The target was an Acinetobacter extracytoplasmic (lipo)protein of the NF045616 family, or possibly one domain of it. Its site was a surface of β-strands and neighboring loops, approached by a 73-residue helical minibinder. All structures and outcomes here were computed, so even the plausible binding effects remain unmeasured predictions.

Target sequence: MKIYFLTILSSFFVLSIGCAQPINHELKIGIKNSDHLCLFTENSKTYLDETNSFLVFISEIQVQGGYIHIYSREYKNRKFPINEKDCIPIPLSAIKFNTPYSINLETNKNFTTDICVNNTENKIKVEYLVAGKLNCS

Starting binder: DDLEELKEMVKRFEEMLQNGVNEGQLEELKKFEKRIEAIAKSSDDDEFSILVRRVRMLIVLFYQYMRRLQRSQ

Computed backbone of the complex, before any changes:
């Protein structure tokens, strides 16, 4: 019964290292005109930095959990997409159905969500993936 | 530092992410972020600030990958 205390202490030390990670905010995804994703934040406390810009970044989630970058666009001097009416449109042709993506919108905060887009019976729906999920339902 | 060299470094980090990343590579990316933040503060060229933002998003994706590995246990 002599070394369990040291083992427990080491495990707590490792967990403490992970606590320094940045906080992600939720990104909202709508469908616009049946042919675009519609990205918005619903967060009125967002501001742009001195460049007056923000970045949209879309990555395909790999089976092993890695990411392949598929889309990146910097927006300057554009109204920040707080409300759905001001959303950033992304053509559905830029993504594949039944494929998991990580979508990020970055400014002074990072807004993120993981999604799949499903087309079942000609109805397009967004599935939000729970944390850690690598595949579509 | 040459803007094109920094863009190439960002592409290399993006390629690392395709195959998965580890804590050592995350620390390299964080050191790189600090370097280009310093350059962006001393420059009037907005492209350095755009690169800083891209690196911040890569850091987010590195953390997301590493969290996912921890949860798959």
């Amino acid at each position: 019964m002599k070394i369990y205390f040291l083992t427990i202490l080491s495990s707590f030390f490792v967990l403490s290292i992970g606590c320094a990670q940045p906080i992600n905010h939720e990104l909202k995804i709508g469908i616009k005109n049946s042919d675009h994703l519609c990205l918005f934040t619903e967060n009125s406390k967002t501001y742009l930095d001195e460049t007056n810009s923000f970045l949209v970044f879309i990555s395909e989630i790999q089976v092993q959990g890695g990411y392949i970058h598929i889309y990146s666009r910097e927006y300057k001097n554009r109204k920040f997409p707080i409300n759905e009416k001001d959303c950033i449109p992304i053509p559905l042709s830029a993504i594949k159905f039944n494929t998991p993506y990580s979508i990020n919108l970055e400014t002074n905060k990072n807004f993120t969500t993981d999604i799949c887009v499903n087309n079942t019976e000609n109805k397009i729906k967004v599935e939000y993936l729970v944390a850690g999920k690598l595949n579509c339902s | 530092d040459d803007l094109e060299e920094l863009k190439e470094m960002v592409k290399r980090f993006e390629e690392m992410l395709q195959n998965g990343v580890n804590e050592g590579q995350l620390e390299e990316l964080k050191k790189f972020e600090k370097r280009i933040e310093a350059i962006a503060k001393s420059s009037d060229d907005d492209e350095f600030s755009i690169l800083v933002r891209r690196v911040r998003m890569l850091i987010v994706l590195f953390y997301q990958y590493m969290r996912r590995l921890q949860r798959s246990q």

The binder's helix 3 lay across target L55, F57 and Y67, while L17 and Q18 in helix 1 formed backbone hydrogen bonds with target Y67. Each mutant was made from the best design so far, called the reference. All substitutions were in the binder.

Judged against the starting design, F32→L, R54→H and M57→I conferred much better predicted binding. In helix 3, M57 had touched only target F57, whereas I57 packed against target L55, F57, N104 and E106. H54 also settled on target F57, where arginine had merely grazed target S72, and binder E14 gained a hydrogen bond to target H69. Compact side chains may have fitted the strands more closely, though no substitution was isolated. Position 32, in helix 2, had no stable contact before or after. This mutant became the reference.

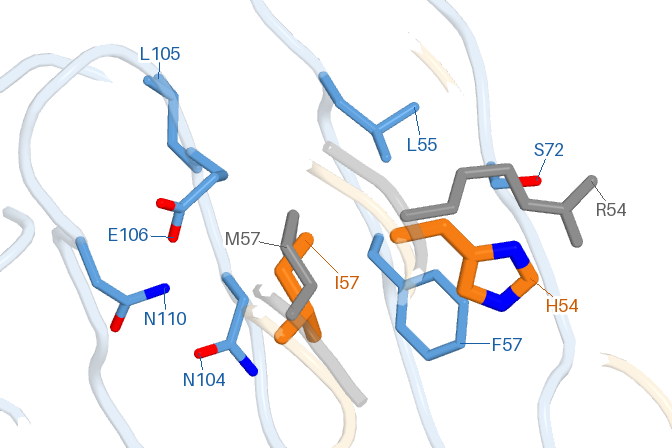
M57→I and R54→H near target L55, F57, N104 and E106, with old side chains gray, new ones orange and target residues blue. Each close-up shows one of several predicted models, with close polar atoms joined by dashes; the discussion ignores those that don't recur across predictions.

With I50→E and V60→L, the modelled interaction was undermined. E50 gave up isoleucine's packing on target E74, perhaps through repulsion between the acids. L60 kept target P22 but traded target N24 and N110 for F57 and E106. The binder shifted, losing helix 1 contacts, and the reference stayed.

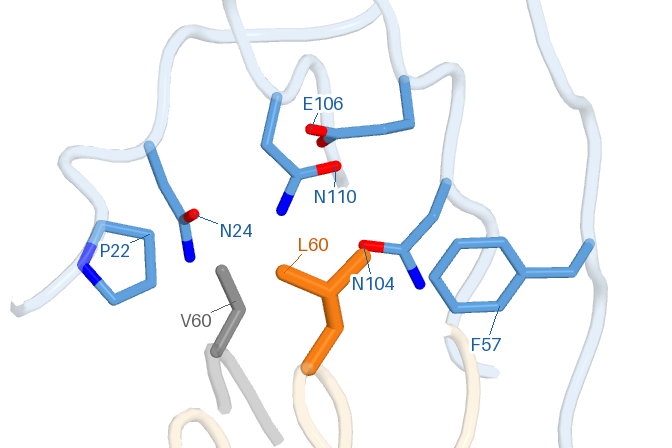
V60→L among target P22, N24, F57, E106 and N110.

When L17→F and Q18→E were present, the binder's predicted hold loosened sharply. F17 still leaned on target Y67, but both backbone hydrogen bonds to it disappeared, as did packing on target I68. Such bonds need a close approach, which the bulkier ring or the new charge may have hindered.

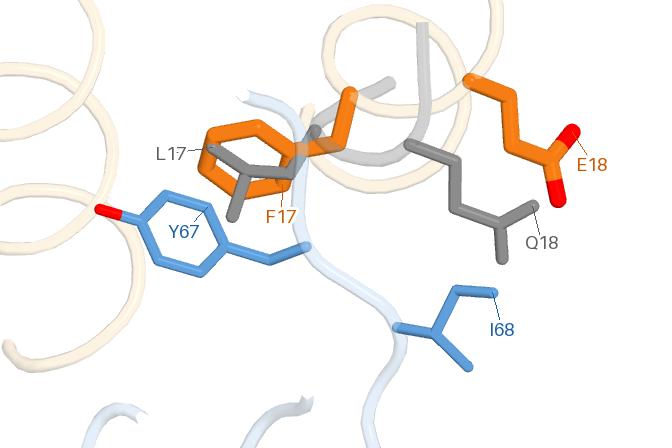
L17→F and Q18→E beside target Y67 and I68.

L17→Y with R68→M was a large loss for computed binding. Y17 made no lasting contact. Near the end of helix 3, R68 had hydrogen-bonded to target G65 and Y67 and formed a salt bridge with target D114. Uncharged methionine could only pack against target G65, G66 and Y67, and the binder adopted a different pose.

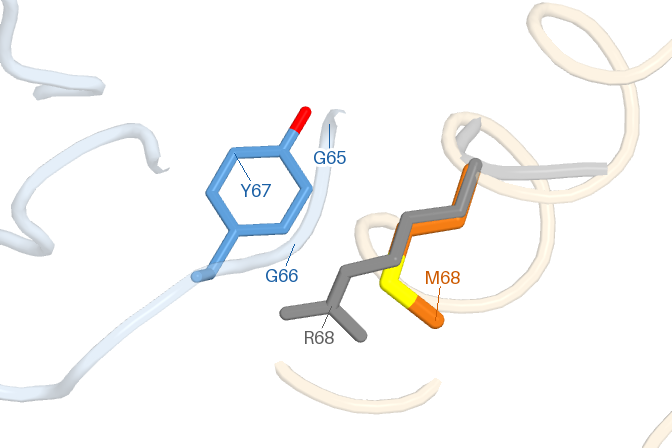
R68→M near target G65, G66 and Y67, with the old binder overlaid on the new pose.

Taken together, E27→Y and R56→N appeared neutral for predicted binding. Position 27, in helix 2, stayed clear of the target. N56 packed on target E106 as arginine had, suggesting that this contact needed no positive charge. The reference was retained.

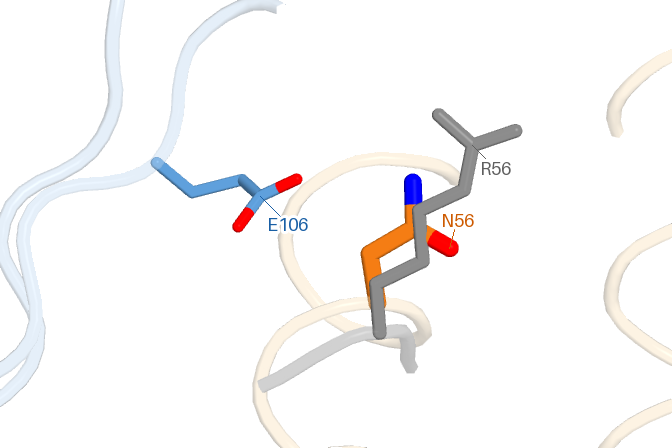
R56→N beside target E106.

Relative to the reference, Q18→K, H54→L and Y63→R gave much poorer predicted binding. The original residues had rested on target I68, F57 and the Q21–P22 loop, respectively. The mutant could not be placed reliably, so no new contacts explained the drop.

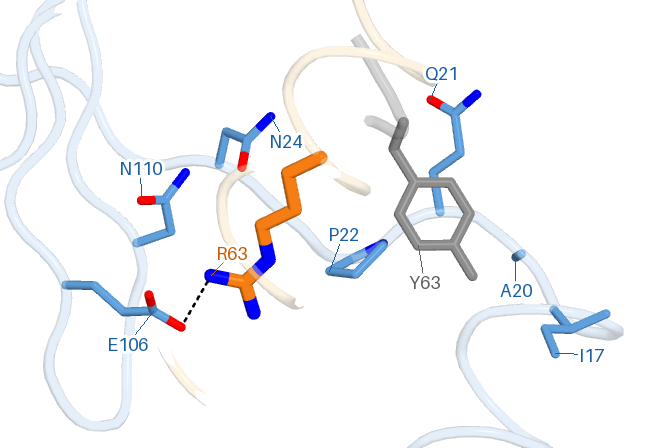
Y63→R near target A20, Q21 and P22.

V60→I and L61→M severely undermined the modelled interaction, leaving the binding mode uncertain. V60 had nestled against target P22, N24 and N110, and L61 against target Y67. Since leucine at 60 had also accompanied a loss, space there may have been tight, although neither change was tested alone.

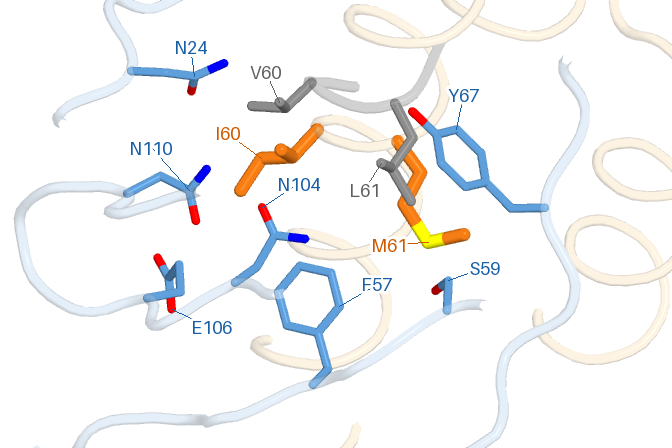
V60→I and L61→M near target N24, F57, Y67 and N110.

With L17→R, E27→D and R71→T in place, the computed hold loosened greatly, and no dependable pose emerged. Position 27 had been off the interface, and R71 had only brushed target A131 and G132. The likeliest cause was therefore the long, charged side chain replacing leucine against target Y67.

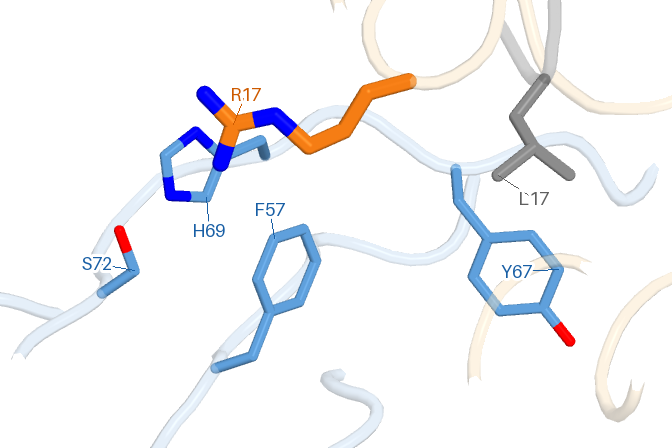
L17→R near target F57, Y67 and H69, with the mutant overlaid on the earlier pose.

The pair E27→R and R68→E was a major loss for predicted binding. R27 stayed away from the target, while E68 only skimmed target G65 and Y67 in a different pose. Like methionine, glutamate could not replace arginine's hydrogen bonds or positive charge, and target D114 may have repelled it.

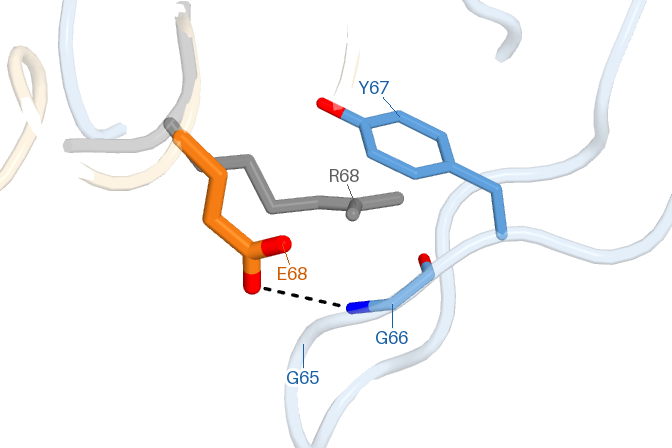
R68→E near target G65, G66 and Y67, with the old binder overlaid on the new pose.

R53→S and R71→K together appeared to disfavor binding in the model. R53, in helix 3, had formed a salt bridge with target D49, hydrogen-bonded to target T51 and S53, and packed on target L55 and E106. Serine, presumably too short, kept none of this, and the binder shifted. K71 remained marginal, like the arginine before it.

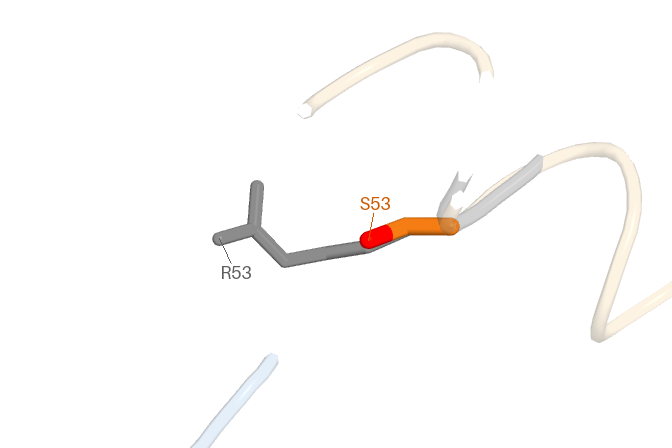
R53→S, with the old binder overlaid on the new pose and no target residue close enough to draw.

Against the reference, L17→M and I57→F greatly diminished predicted binding, and the pose was unresolved. An aromatic ring may have overfilled the space isoleucine occupied among target L55, F57, N104 and E106. Flexible methionine could also have sat less well on target Y67.

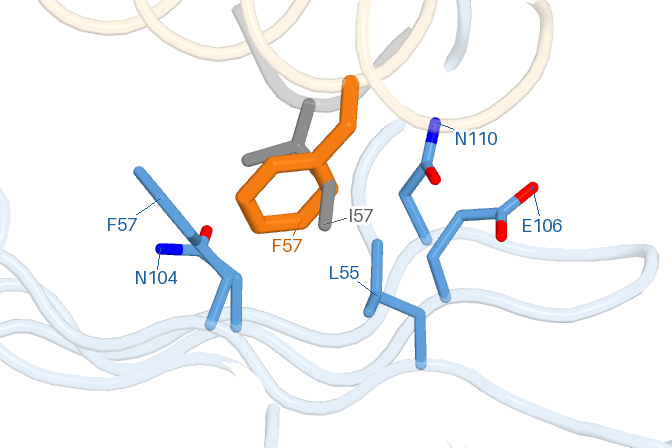
I57→F among target L55, F57, N104 and E106.

E8→K, Y63→R and L69→K left the computed strength of the interaction essentially undisturbed. Binder positions 8 and 69 remained off the interface, and R63 lost tyrosine's packing on target Q21 and P22. The binder shifted, giving up helix 1 contacts while its I57, V60 and L61 gained others, which may have compensated. The reference stood.

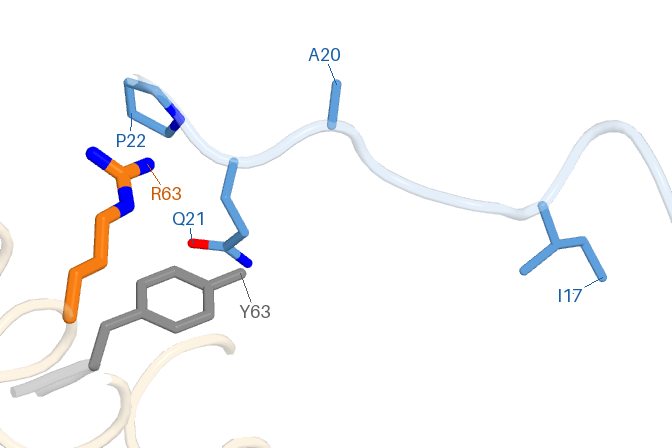
Y63→R beside target A20, Q21 and P22.

Once H54→Y and I57→L were introduced, the predicted hold loosened drastically, with no trustworthy pose. Both original residues had packed on target F57. Tyrosine is larger than histidine and leucine branches farther out than isoleucine, so this patch may have demanded a particular shape beyond hydrophobicity.

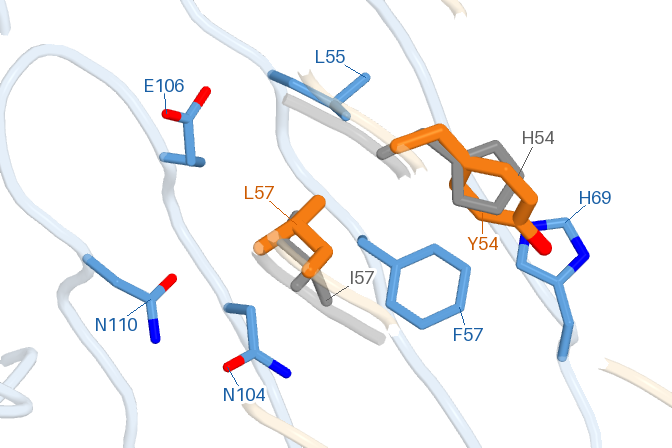
H54→Y and I57→L near target L55, F57 and H69.

R53→M, L61→E and Y63→E were a heavy loss for modelled binding. M53 packed on target L55 and E74 but, like serine, lacked the salt bridge to target D49. E61 kept target Y67 and hydrogen-bonded to target S59, while E63 hardly reached target P22. The binder shifted and shed helix 1 contacts. Losing a positive charge and adding acids may have suited this partly acidic site poorly.

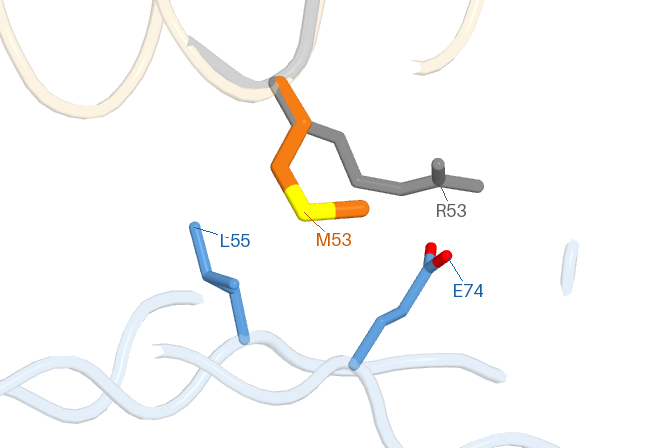
R53→M near target L55 and E74, with the old binder overlaid on the new pose.

As a set, E14→G, D46→W and Y63→T appeared to disfavor predicted binding. G14 lost target H69, and T63 lost the target's Q21–P22 loop. W46, early in helix 3, replaced a salt bridge to target K76 with packing on target S53, E74 and K76. That broader contact apparently did not offset the losses, and glycine may also have destabilized helix 1.

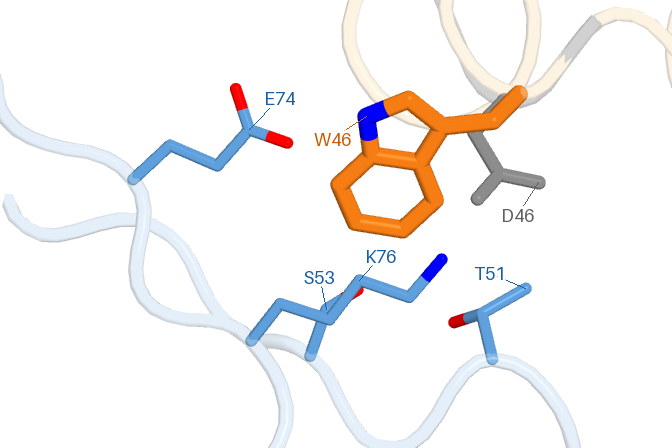
D46→W near target S53, E74 and K76.

Compared with the reference, E14→A, R53→K and Y63→F gave far weaker predicted binding. K53 preserved the salt bridge to target D49, and F63 still packed on target Q21 and P22. However, A14 lost target H69, and binder Q18 lost its backbone bond to target Y67. A loosened helix 1 was a possible cause, though similar losses had been tolerated once before.

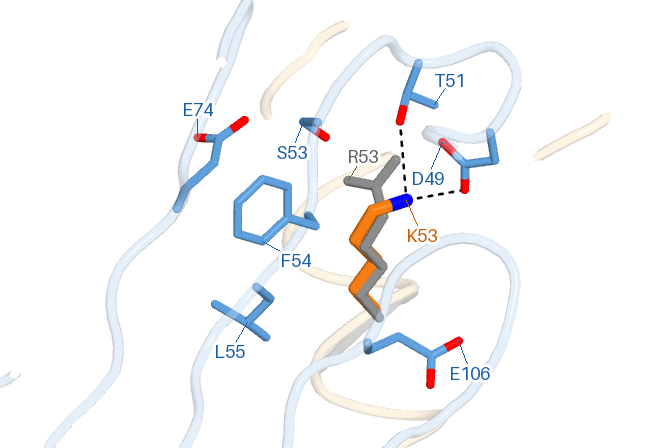
R53→K near target D49, T51, F54, L55 and E106.

Q18→K and R53→K reinforced the modelled interaction, and this mutant became the reference. K18 retained the backbone bond to target Y67 and packing on target I68. K53 kept the salt bridge to target D49 and hydrogen bond to target S53, dropped target T51, and added packing on target F54 and T107. Lysine's slimmer chain may have combined charge and fit better, but the credit could not be divided. Each substitution had appeared in a poorer mutant, suggesting that its companions had caused that decline.

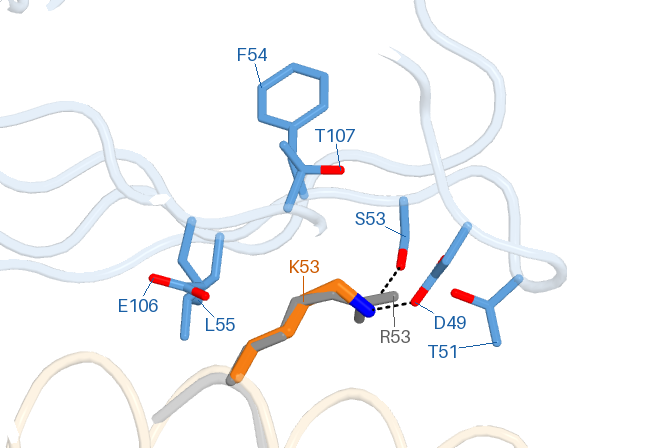
R53→K among target D49, S53, F54, L55 and T107.

With D46→E and S49→A present, the predicted hold stayed about the same. E46 maintained the salt bridge to target K76, so either acid seemed able to reach it. A49 lost serine's hydrogen bond to target D49 and only grazed target T51, at little apparent cost. Neither substitution was carried forward.

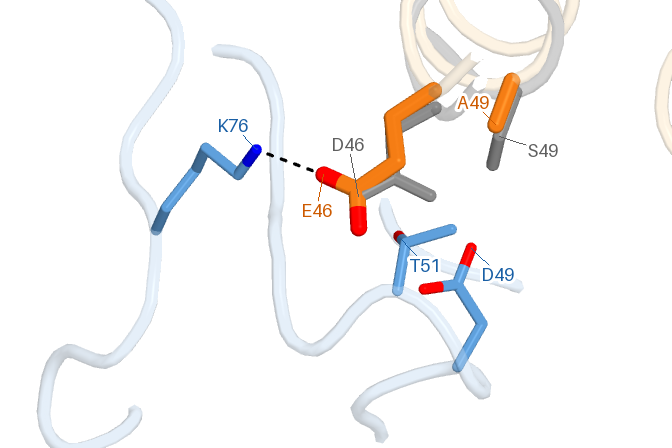
D46→E and S49→A near target D49, T51 and K76.

I50→Q, L61→N and Q64→K were a large loss for computed binding. Q50 left target E74, while N61 stayed on target Y67 and hydrogen-bonded to target S59. K64 exchanged a hydrogen bond to target Y67 for packing on it, bonds to target S102 and T112, and a salt bridge with target D114. Yet the binder shifted and lost helix 1 contacts, so the added polar bonds seemingly could not make up for displaced packing.

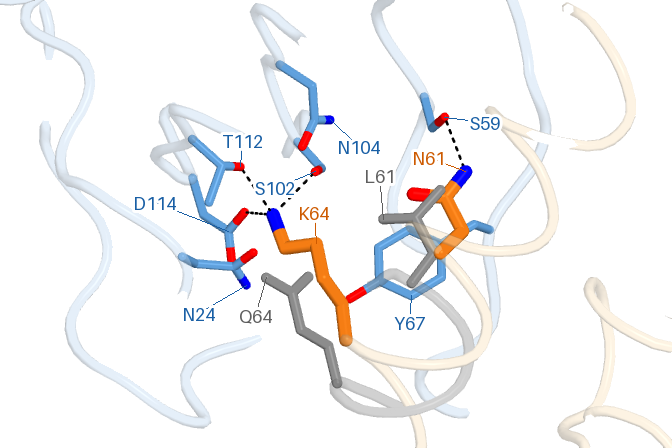
L61→N and Q64→K near target S59, Y67, S102, T112 and D114.

The best design overall carried Q18→K, F32→L, R53→K, R54→H and M57→I. It had a confidently modelled interface and was predicted to bind far better than the starting binder.

Final binder: DDLEELKEMVKRFEEMLKNGVNEGQLEELKKLEKRIEAIAKSSDDDEFSILVKHVRILIVLFYQYMRRLQRSQ

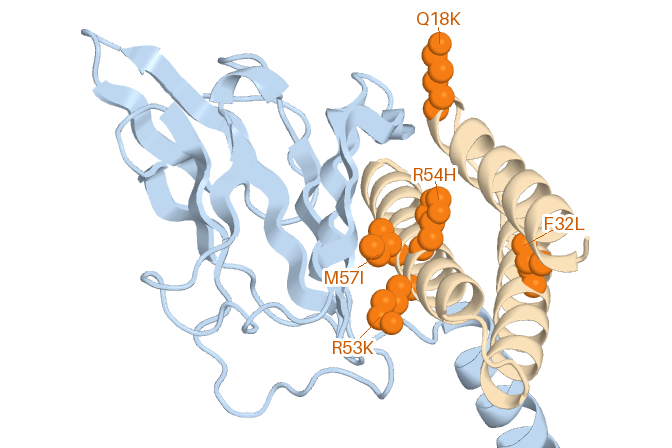
The whole final complex, with the target pale blue, the binder pale orange and side chains that differ from the start as orange spheres.

The predictions favored compact side chains on helix 3: H54 and I57 over target F57, V60 by target P22 and N24, and hydrophobic I50 and L61 on target E74 and Y67. They also favored a long, positive residue at binder 53 to reach target D49, and arginine at binder 68 to hydrogen-bond with target Y67. On helix 1, the preferred arrangement had L17 and K18 backbone-bonded to target Y67, with E14 meeting target H69. Binder 46 accepted either acid opposite target K76, and positions 27, 49, 56 and 63 tolerated some change. Although the substitutions were always tested in combination, the predictions argued against replacing L17, enlarging or reshaping binder 54, 57 or 60, removing the positive charge at 53 or 68, and putting polar residues at 50 or 61.